Q: What surface does the binder cover? The target is a DUF1203 domain-containing protein from Actinomycetes, and the binder is a 90-residue miniprotein.

Target: MSTYEIVPISPERLDAMRVKDEDEFGNPWKPFPAEGWEPLRCCLRKAEPGEAVALICYTPWTEPSPWMEAGPVFVHAERCGGYPTPDRYPDDMARGKCMFNTFDHDGNRAYDHITFVSPGDSYEETLAELLGRPEVAFVHVRSVAAGCLAFEARPAR

Starting binder: MKEYEVKYKGLEDEALREFVNEQAEYFLKRFAKKAEEKDLTDEELQIFAQYQALMEVAREIWVDYNGIDDYRSLQVSFVDGVFHVDLKKK

A model of the two together, with the target as the first chain:
């Protein structure tokens, strides 16, 4: 029923980092056991205590852009099953205050559409409304408190 | 208004710091109404405004320095009250 698609971190990019033993920015790949609060961006759920995870520097951008940004994210140390329901807002990320950072079809920030979402709002309805706007090509969902990327969302086909 | 520490790697310029502060005040004012409507605290809005200002600095640096061939990501993170900003070649 959703009109959008959730795009987590590419499993193939993560596998390349695991093989190279470093992230895409040259930082060492250093697995450690999770405490159980870490939000995993490979599968969009919270880690369970003791799961092997890594903290990496990651960018959702695959092409050069003046809007390109990178920042810290947690991922599974080993390849995981990913996010199984890309047509639904991830439950573990539907919390806290978020910035829905909107971009146009040229990949530029669409500042007039940038929206905050707080507990008590519908994360799913807000995201669907934004991605239904003709000027909005994709959204990067970020936590307001830390500015960390949660995921990218795009209109569904 | 809380002042967040910003650590720049590869960029040390008082004019850039002044520009970031000007952009942060602009974004704070531009988004104040939306932030209030969503119960963002003043601190949360200031973090957002600083983040957006740092991204404008990244865009200006990208345009001014070297275009695509030498383009690097602006690495922005906010950890324990500190913005970490690093502009690296790839």

A: Mostly strands and loops. The binder's first two helices cover the target's Met99, Tyr111, Ile114 and Phe116, while its second strand runs alongside the target's Ala70. All structures and binding effects here are computed, and none has been checked by experiment.

Q: Take that binder as the template, the best design so far. Would Lys34→Gln/Gln75→Ile be a step backward?

A: No, a predicted step forward, and this mutant becomes the template. In the first helix, Lys34 hydrogen-bonds to the target backbone at Asp112 and Ile114; glutamine's amide bonds at Ile114 and Phe116 instead. On the second strand, Ile75 keeps the contact with the target's Cys57 and adds Phe25, a natural partner for a nonpolar side chain. Either replacement could be responsible.

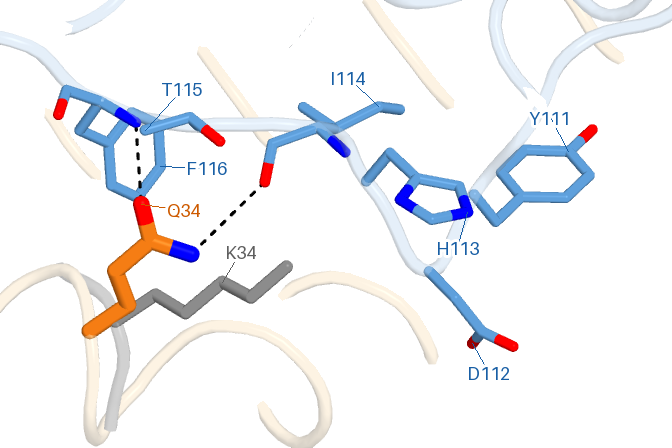
Lys34→Gln near Ile114 and Phe116, with the old side chain gray, the new one orange and target residues blue. Each close-up shows one of several predicted models, with close polar atoms joined by dashes; the text counts only contacts that most of the models share.

Q: What is the net effect of Tyr51→Trp/Lys90→Arg?

A: A net gain in predicted binding, so both are kept. In the second helix, Trp51 gives up tyrosine's hydrogen bond to the target's Arg142 but reaches Ala146, Gly147 and the Val144 backbone. The terminal Lys90 has no lasting partner, whereas arginine forms a salt bridge with the target's Glu24 and bonds to the Trp61 backbone, despite nearby Arg13. The two contributions cannot be separated.

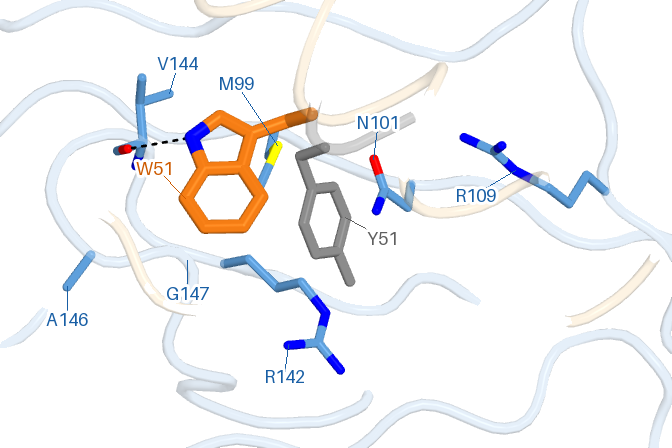
Tyr51→Trp among the target's Met99, Arg142 and Ala146.

Q: How does Lys38→Met/Glu44→Arg/Met55→Ser alter the interaction?

A: The predicted interaction is greatly diminished, with no reliable bound arrangement. In the template, Lys38 bonds to the target's Phe116 backbone, Glu44 pairs with Lys97, and Met55 rests against Arg109. Arginine at 44 would face a like charge, one plausible cause among the three replacements.

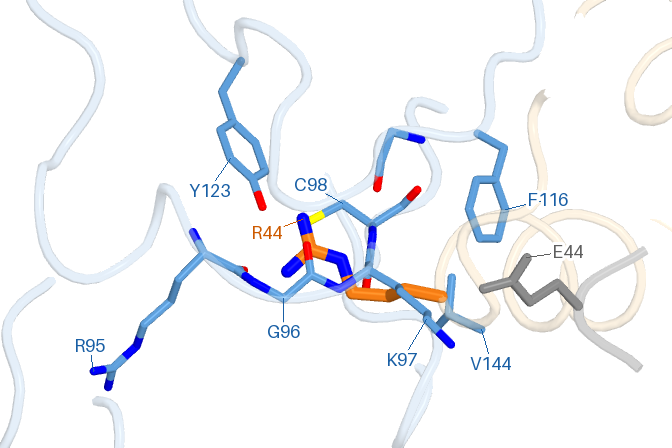
Glu44→Arg near the target's Lys97 and Phe116, overlaid on the template's pose.

Q: Is Gln34→Pro/Arg59→Lys/Ser77→Ala favourable or unfavourable?

A: Strongly unfavourable in the prediction, which cannot place the binder with confidence. The template's Arg59 lies on the target's Pro66 and Trp67, and Ser77 on Pro72. Proline is the likeliest culprit, since it cannot make Gln34's side-chain hydrogen bonds and tends to break helices.

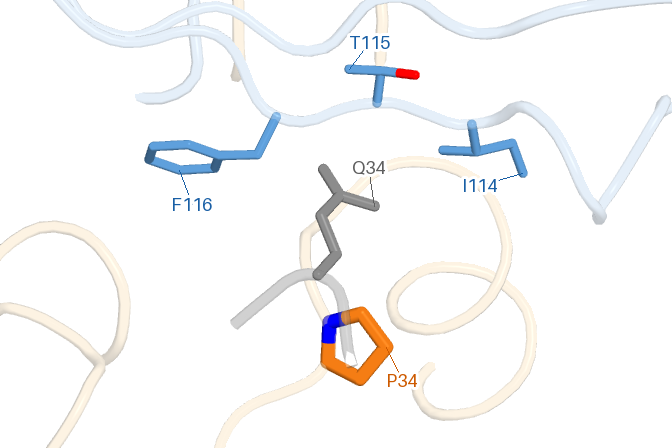
Gln34→Pro beside the target's Ile114 and Phe116, overlaid on the template's pose.

Q: Is Ser73→Val enhancing, neutral or detrimental for affinity?

A: Enhancing, as modelled, and it joins the template. Serine on the second strand touches only the target's Phe25, while valine also reaches Met68 and Glu69. Its branched, nonpolar side chain suits strands and probably fills this spot better.

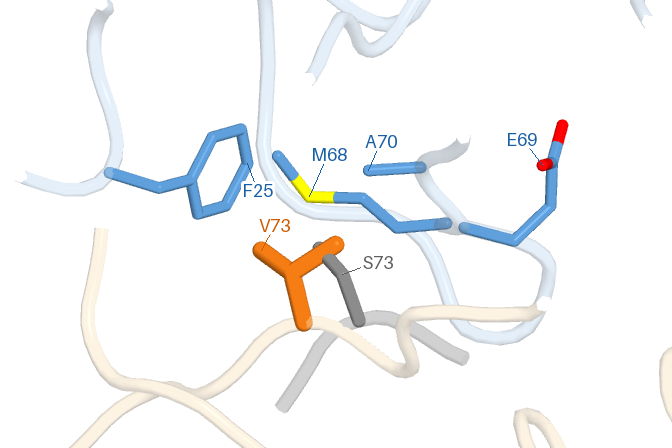
Ser73→Val with the target's Phe25, Met68 and Glu69.

Q: What would you expect from Arg59→Glu?

A: Expect roughly unchanged binding, so the template stays. Both residues lie against the target's Pro66 and Trp67 and make the same backbone-to-backbone hydrogen bond with Pro66. That bond needs no particular side chain, which may explain why reversing the charge matters so little.

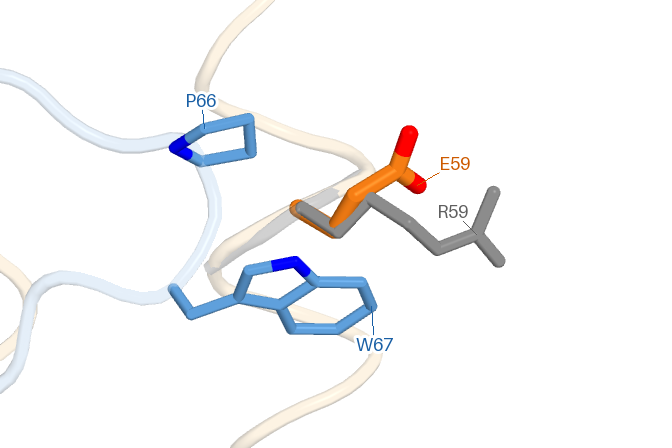
Arg59→Glu beside the target's Pro66 and Trp67.

Q: Would Phe27→Met/Val73→Ser be a step backward?

A: Yes, predicted binding worsens sharply. Methionine in the first helix still meets the target's Tyr111, as phenylalanine does. Ser73 keeps Met68 and bonds to the Ser65 backbone, but loses Phe25 and Glu69. Undoing the helpful valine probably accounts for some of the drop.

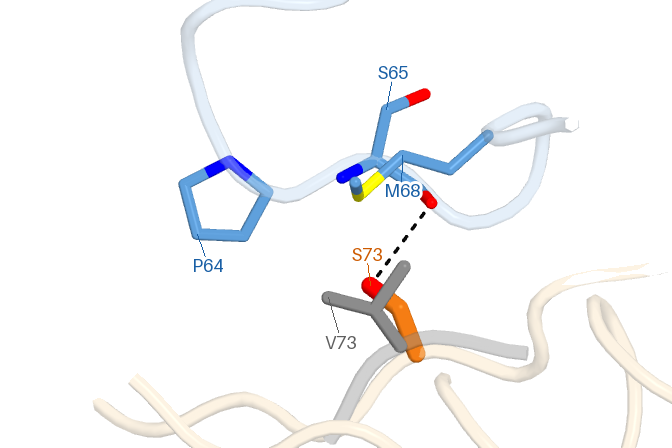
Val73→Ser near the target's Ser65 and Met68, with the template overlaid on the mutant's pose.

Q: What is the net effect of Glu56→Lys/Phe78→Gln?

A: A large net loss in predicted binding, without a dependable pose. The template's Glu56 forms a salt bridge with the target's Arg109 and a hydrogen bond with Tyr111, and Phe78 covers Ala146. Lysine could be repelled by Arg109, and glutamine offers less nonpolar surface; either might be costly.

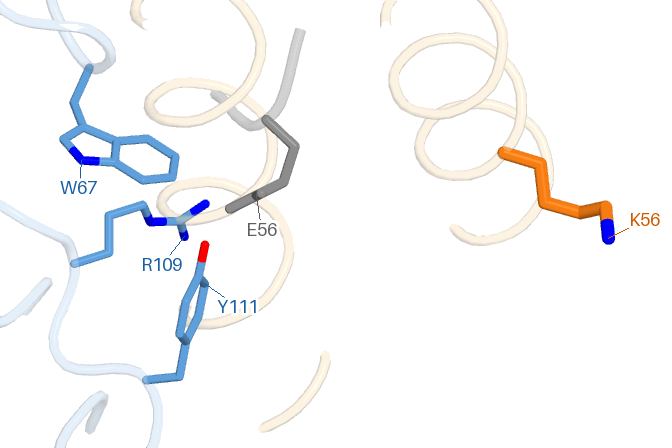
Glu56→Lys near the target's Arg109 and Tyr111, overlaid on the template's pose.

Q: How does Phe27→Met/Lys88→Ile alter the interaction?

A: It leaves the predicted interaction about the same, and neither replacement is kept. Met27 again touches the target's Tyr111. On the third strand, Ile88 trades lysine's hydrogen bond to the target's Phe25 backbone for packing against that residue. Methionine looks tolerable here, which points to Ser73 as the problem in the earlier pair.

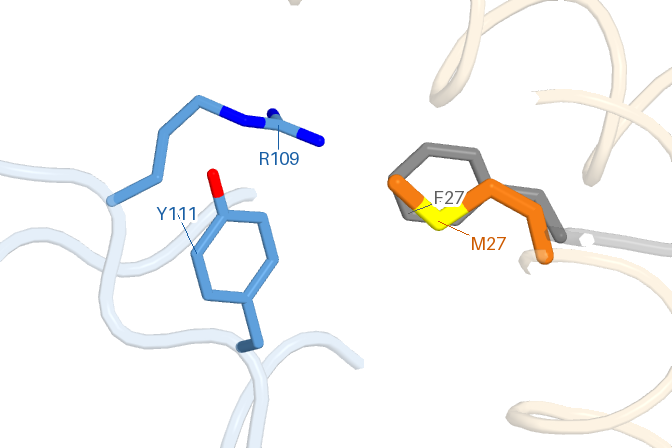
Phe27→Met near the target's Arg109 and Tyr111.

Q: Is Phe27→Lys/Thr41→Ile favourable or unfavourable?

A: Very unfavourable as computed, and no trustworthy complex emerges. The binder's loop residue Thr41 only grazes the target's Lys97. Unlike phenylalanine or methionine, Lys27 would bring a positive charge to the target's Tyr111, close to Arg109, though Ile41 could also be at fault.

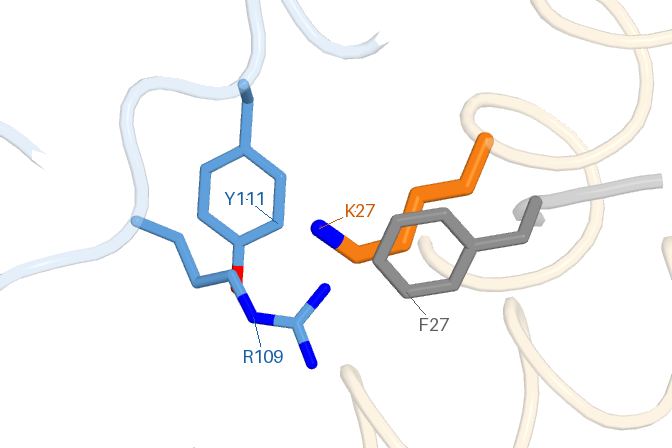
Phe27→Lys near the target's Arg109 and Tyr111.

Q: How would you classify Thr41→Ile/Arg90→Thr?

A: Highly detrimental to predicted affinity, with the binder's position uncertain. Threonine is too short and uncharged to reproduce Arg90's links to the target's Glu24 and Trp61. But Ile41 appears in both this mutant and the previous one, so it remains a suspect despite that position's marginal contact.

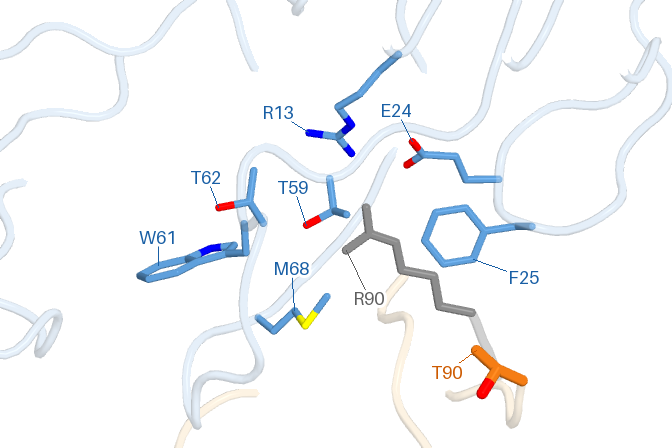
Arg90→Thr near the target's Glu24 and Trp61, overlaid on the template's pose.

Q: What would you expect from Trp51→Glu/Tyr71→Thr/Ile75→Val?

A: Expect much weaker binding. Glu51 loses tryptophan's contacts with the target's Met99, Ala146 and Gly147. Thr71, in a loop, loses tyrosine's contacts with Pro64 and Met68. Val75 just brushes Ala70, whereas isoleucine also reaches Phe25 and Cys57. All three side chains shrink, and the combined loss of packing probably explains the result.

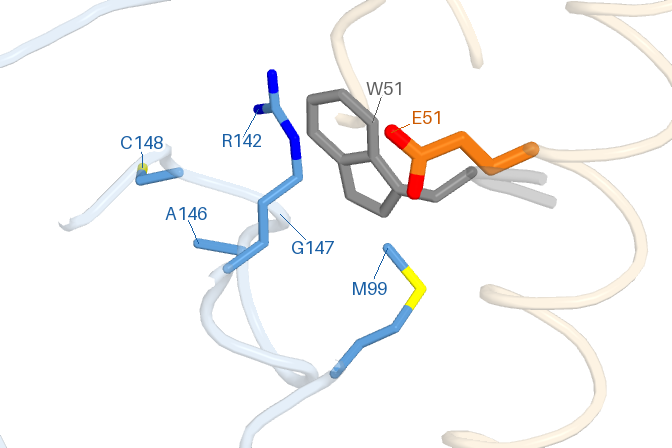
Trp51→Glu near the target's Met99, Ala146 and Gly147.

Q: Would Phe31→Leu/Val73→Tyr/Lys88→Phe be a step backward?

A: Yes, a long one in the prediction, which finds no convincing fit. Leucine would offer less surface than the binder's Phe31 to the target's Ile114 and Phe116. Val73 and Lys88 both contact the target's Phe25, so two new rings might crowd that area.

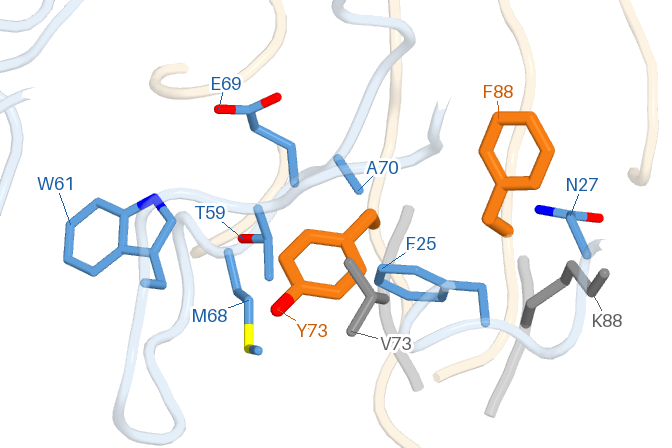
Val73→Tyr and Lys88→Phe around the target's Phe25 and Met68, overlaid on the template's pose.

Q: What is the net effect of Glu44→Lys/Arg90→Phe?

A: A heavy net loss in predicted binding, with no well-defined complex. The replacements remove the partners of the target's Lys97 and Glu24, and Lys44 introduces likely repulsion. This agrees with the earlier losses involving these positions, though neither is changed alone.

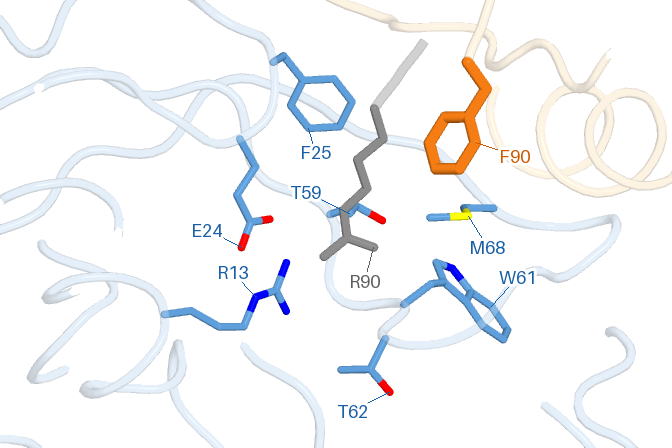
Arg90→Phe near the target's Glu24 and Trp61, overlaid on the template's pose.

Q: How does Ala35→Phe/Phe48→Tyr/Met55→Asp alter the interaction?

A: The modelled interaction is severely diminished, despite new contacts. Phe35 extends beyond the target's Phe116 to Met99 and Ile114, while Tyr48 bonds to Asn101 but loses Phe116. Asp55 turns methionine's packing on the target's Arg109 into a salt bridge, yet sits near negatively charged Glu69. The binder's Phe31 and Gln34 also lose contacts with Phe116, which suggests crowding.

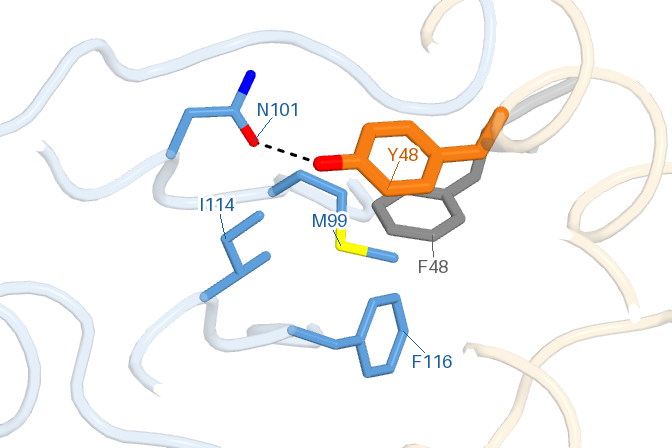
Phe48→Tyr among the target's Met99, Asn101, Ile114 and Phe116.

Q: Is Ile75→Trp favourable or unfavourable?

A: Unfavourable, by prediction. Tryptophan keeps the target's Ala70 but leaves Phe25 and Cys57 for Gly71 and Pro72. The ring seems too bulky for the space that isoleucine occupies.

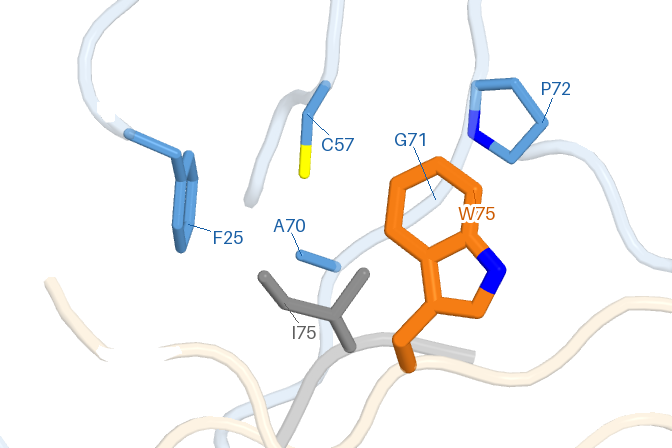
Ile75→Trp with the target's Phe25, Cys57, Ala70 and Pro72.

Q: How would you classify Ile47→Val/Trp51→Tyr/Ala58→Lys?

A: Enhancing for predicted affinity, and all three second-helix replacements are kept. Val47, like isoleucine, only skims the target's Val144 and Ala145. Tyr51 gives up Met99 and Ala146 but regains its hydrogen bond to Arg142. Lys58 trades alanine's contact with Trp67 for Pro66 and a bond to the Ser65 backbone. The binder's Leu74 also gains a backbone bond with the target's Met68. No single replacement can be credited, and tryptophan at 51 is evidently not essential.

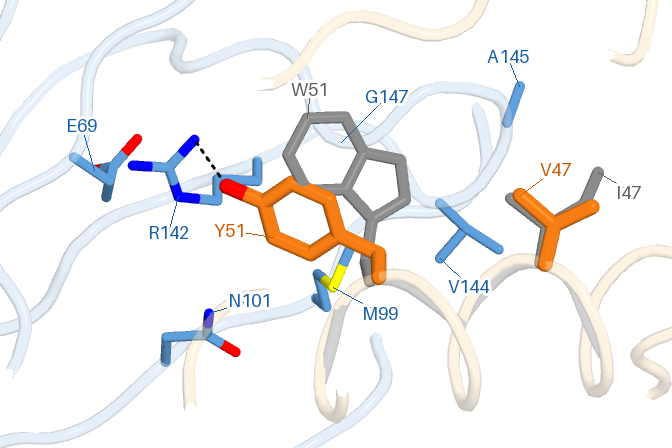
Trp51→Tyr and Ile47→Val near the target's Arg142, Val144 and Ala145.

Q: Which design comes out best overall?

A: That last mutant, predicted to bind far better than the start, with a confidently modelled interface. It carries Lys34→Gln/Ile47→Val/Ala58→Lys/Ser73→Val/Gln75→Ile/Lys90→Arg.

Final binder: MKEYEVKYKGLEDEALREFVNEQAEYFLKRFAKQAEEKDLTDEELQVFAQYQALMEVKREIWVDYNGIDDYRVLIVSFVDGVFHVDLKKR

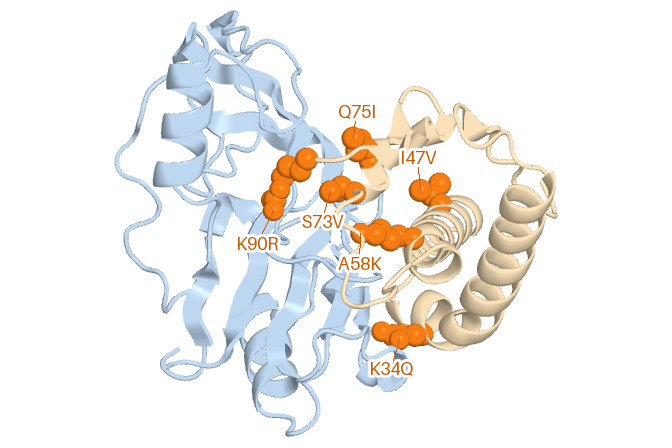
The final complex, with the target pale blue, the binder pale orange and side chains that differ from the start as orange spheres.

Q: What does this target want from a binder?

A: The predictions favour nonpolar packing bordered by matched charges. The binder's Phe31 and Phe48 cover the target's Ile114 and Phe116, with small Ala35 alongside and Gln34 bonding to the target backbone. Position 27 takes phenylalanine or methionine against Tyr111, and 51 takes tyrosine or tryptophan. The binder's second strand pairs with the target backbone and favours medium, branched side chains, Val73 and Ile75, against Phe25.

Around these, the better designs keep Glu44 facing the target's Lys97, Glu56 facing Arg109, and Arg90 facing Glu24, while position 59 tolerates either charge.

The predictions argue against serine at 73 and tryptophan at 75. Less certainly, because the replacements come in groups, they also disfavour positive charge at 27, 44 or 56, proline at 34, extra bulk at 35 or 73, and shrinking the side chains at 51 and 71 to non-aromatic ones.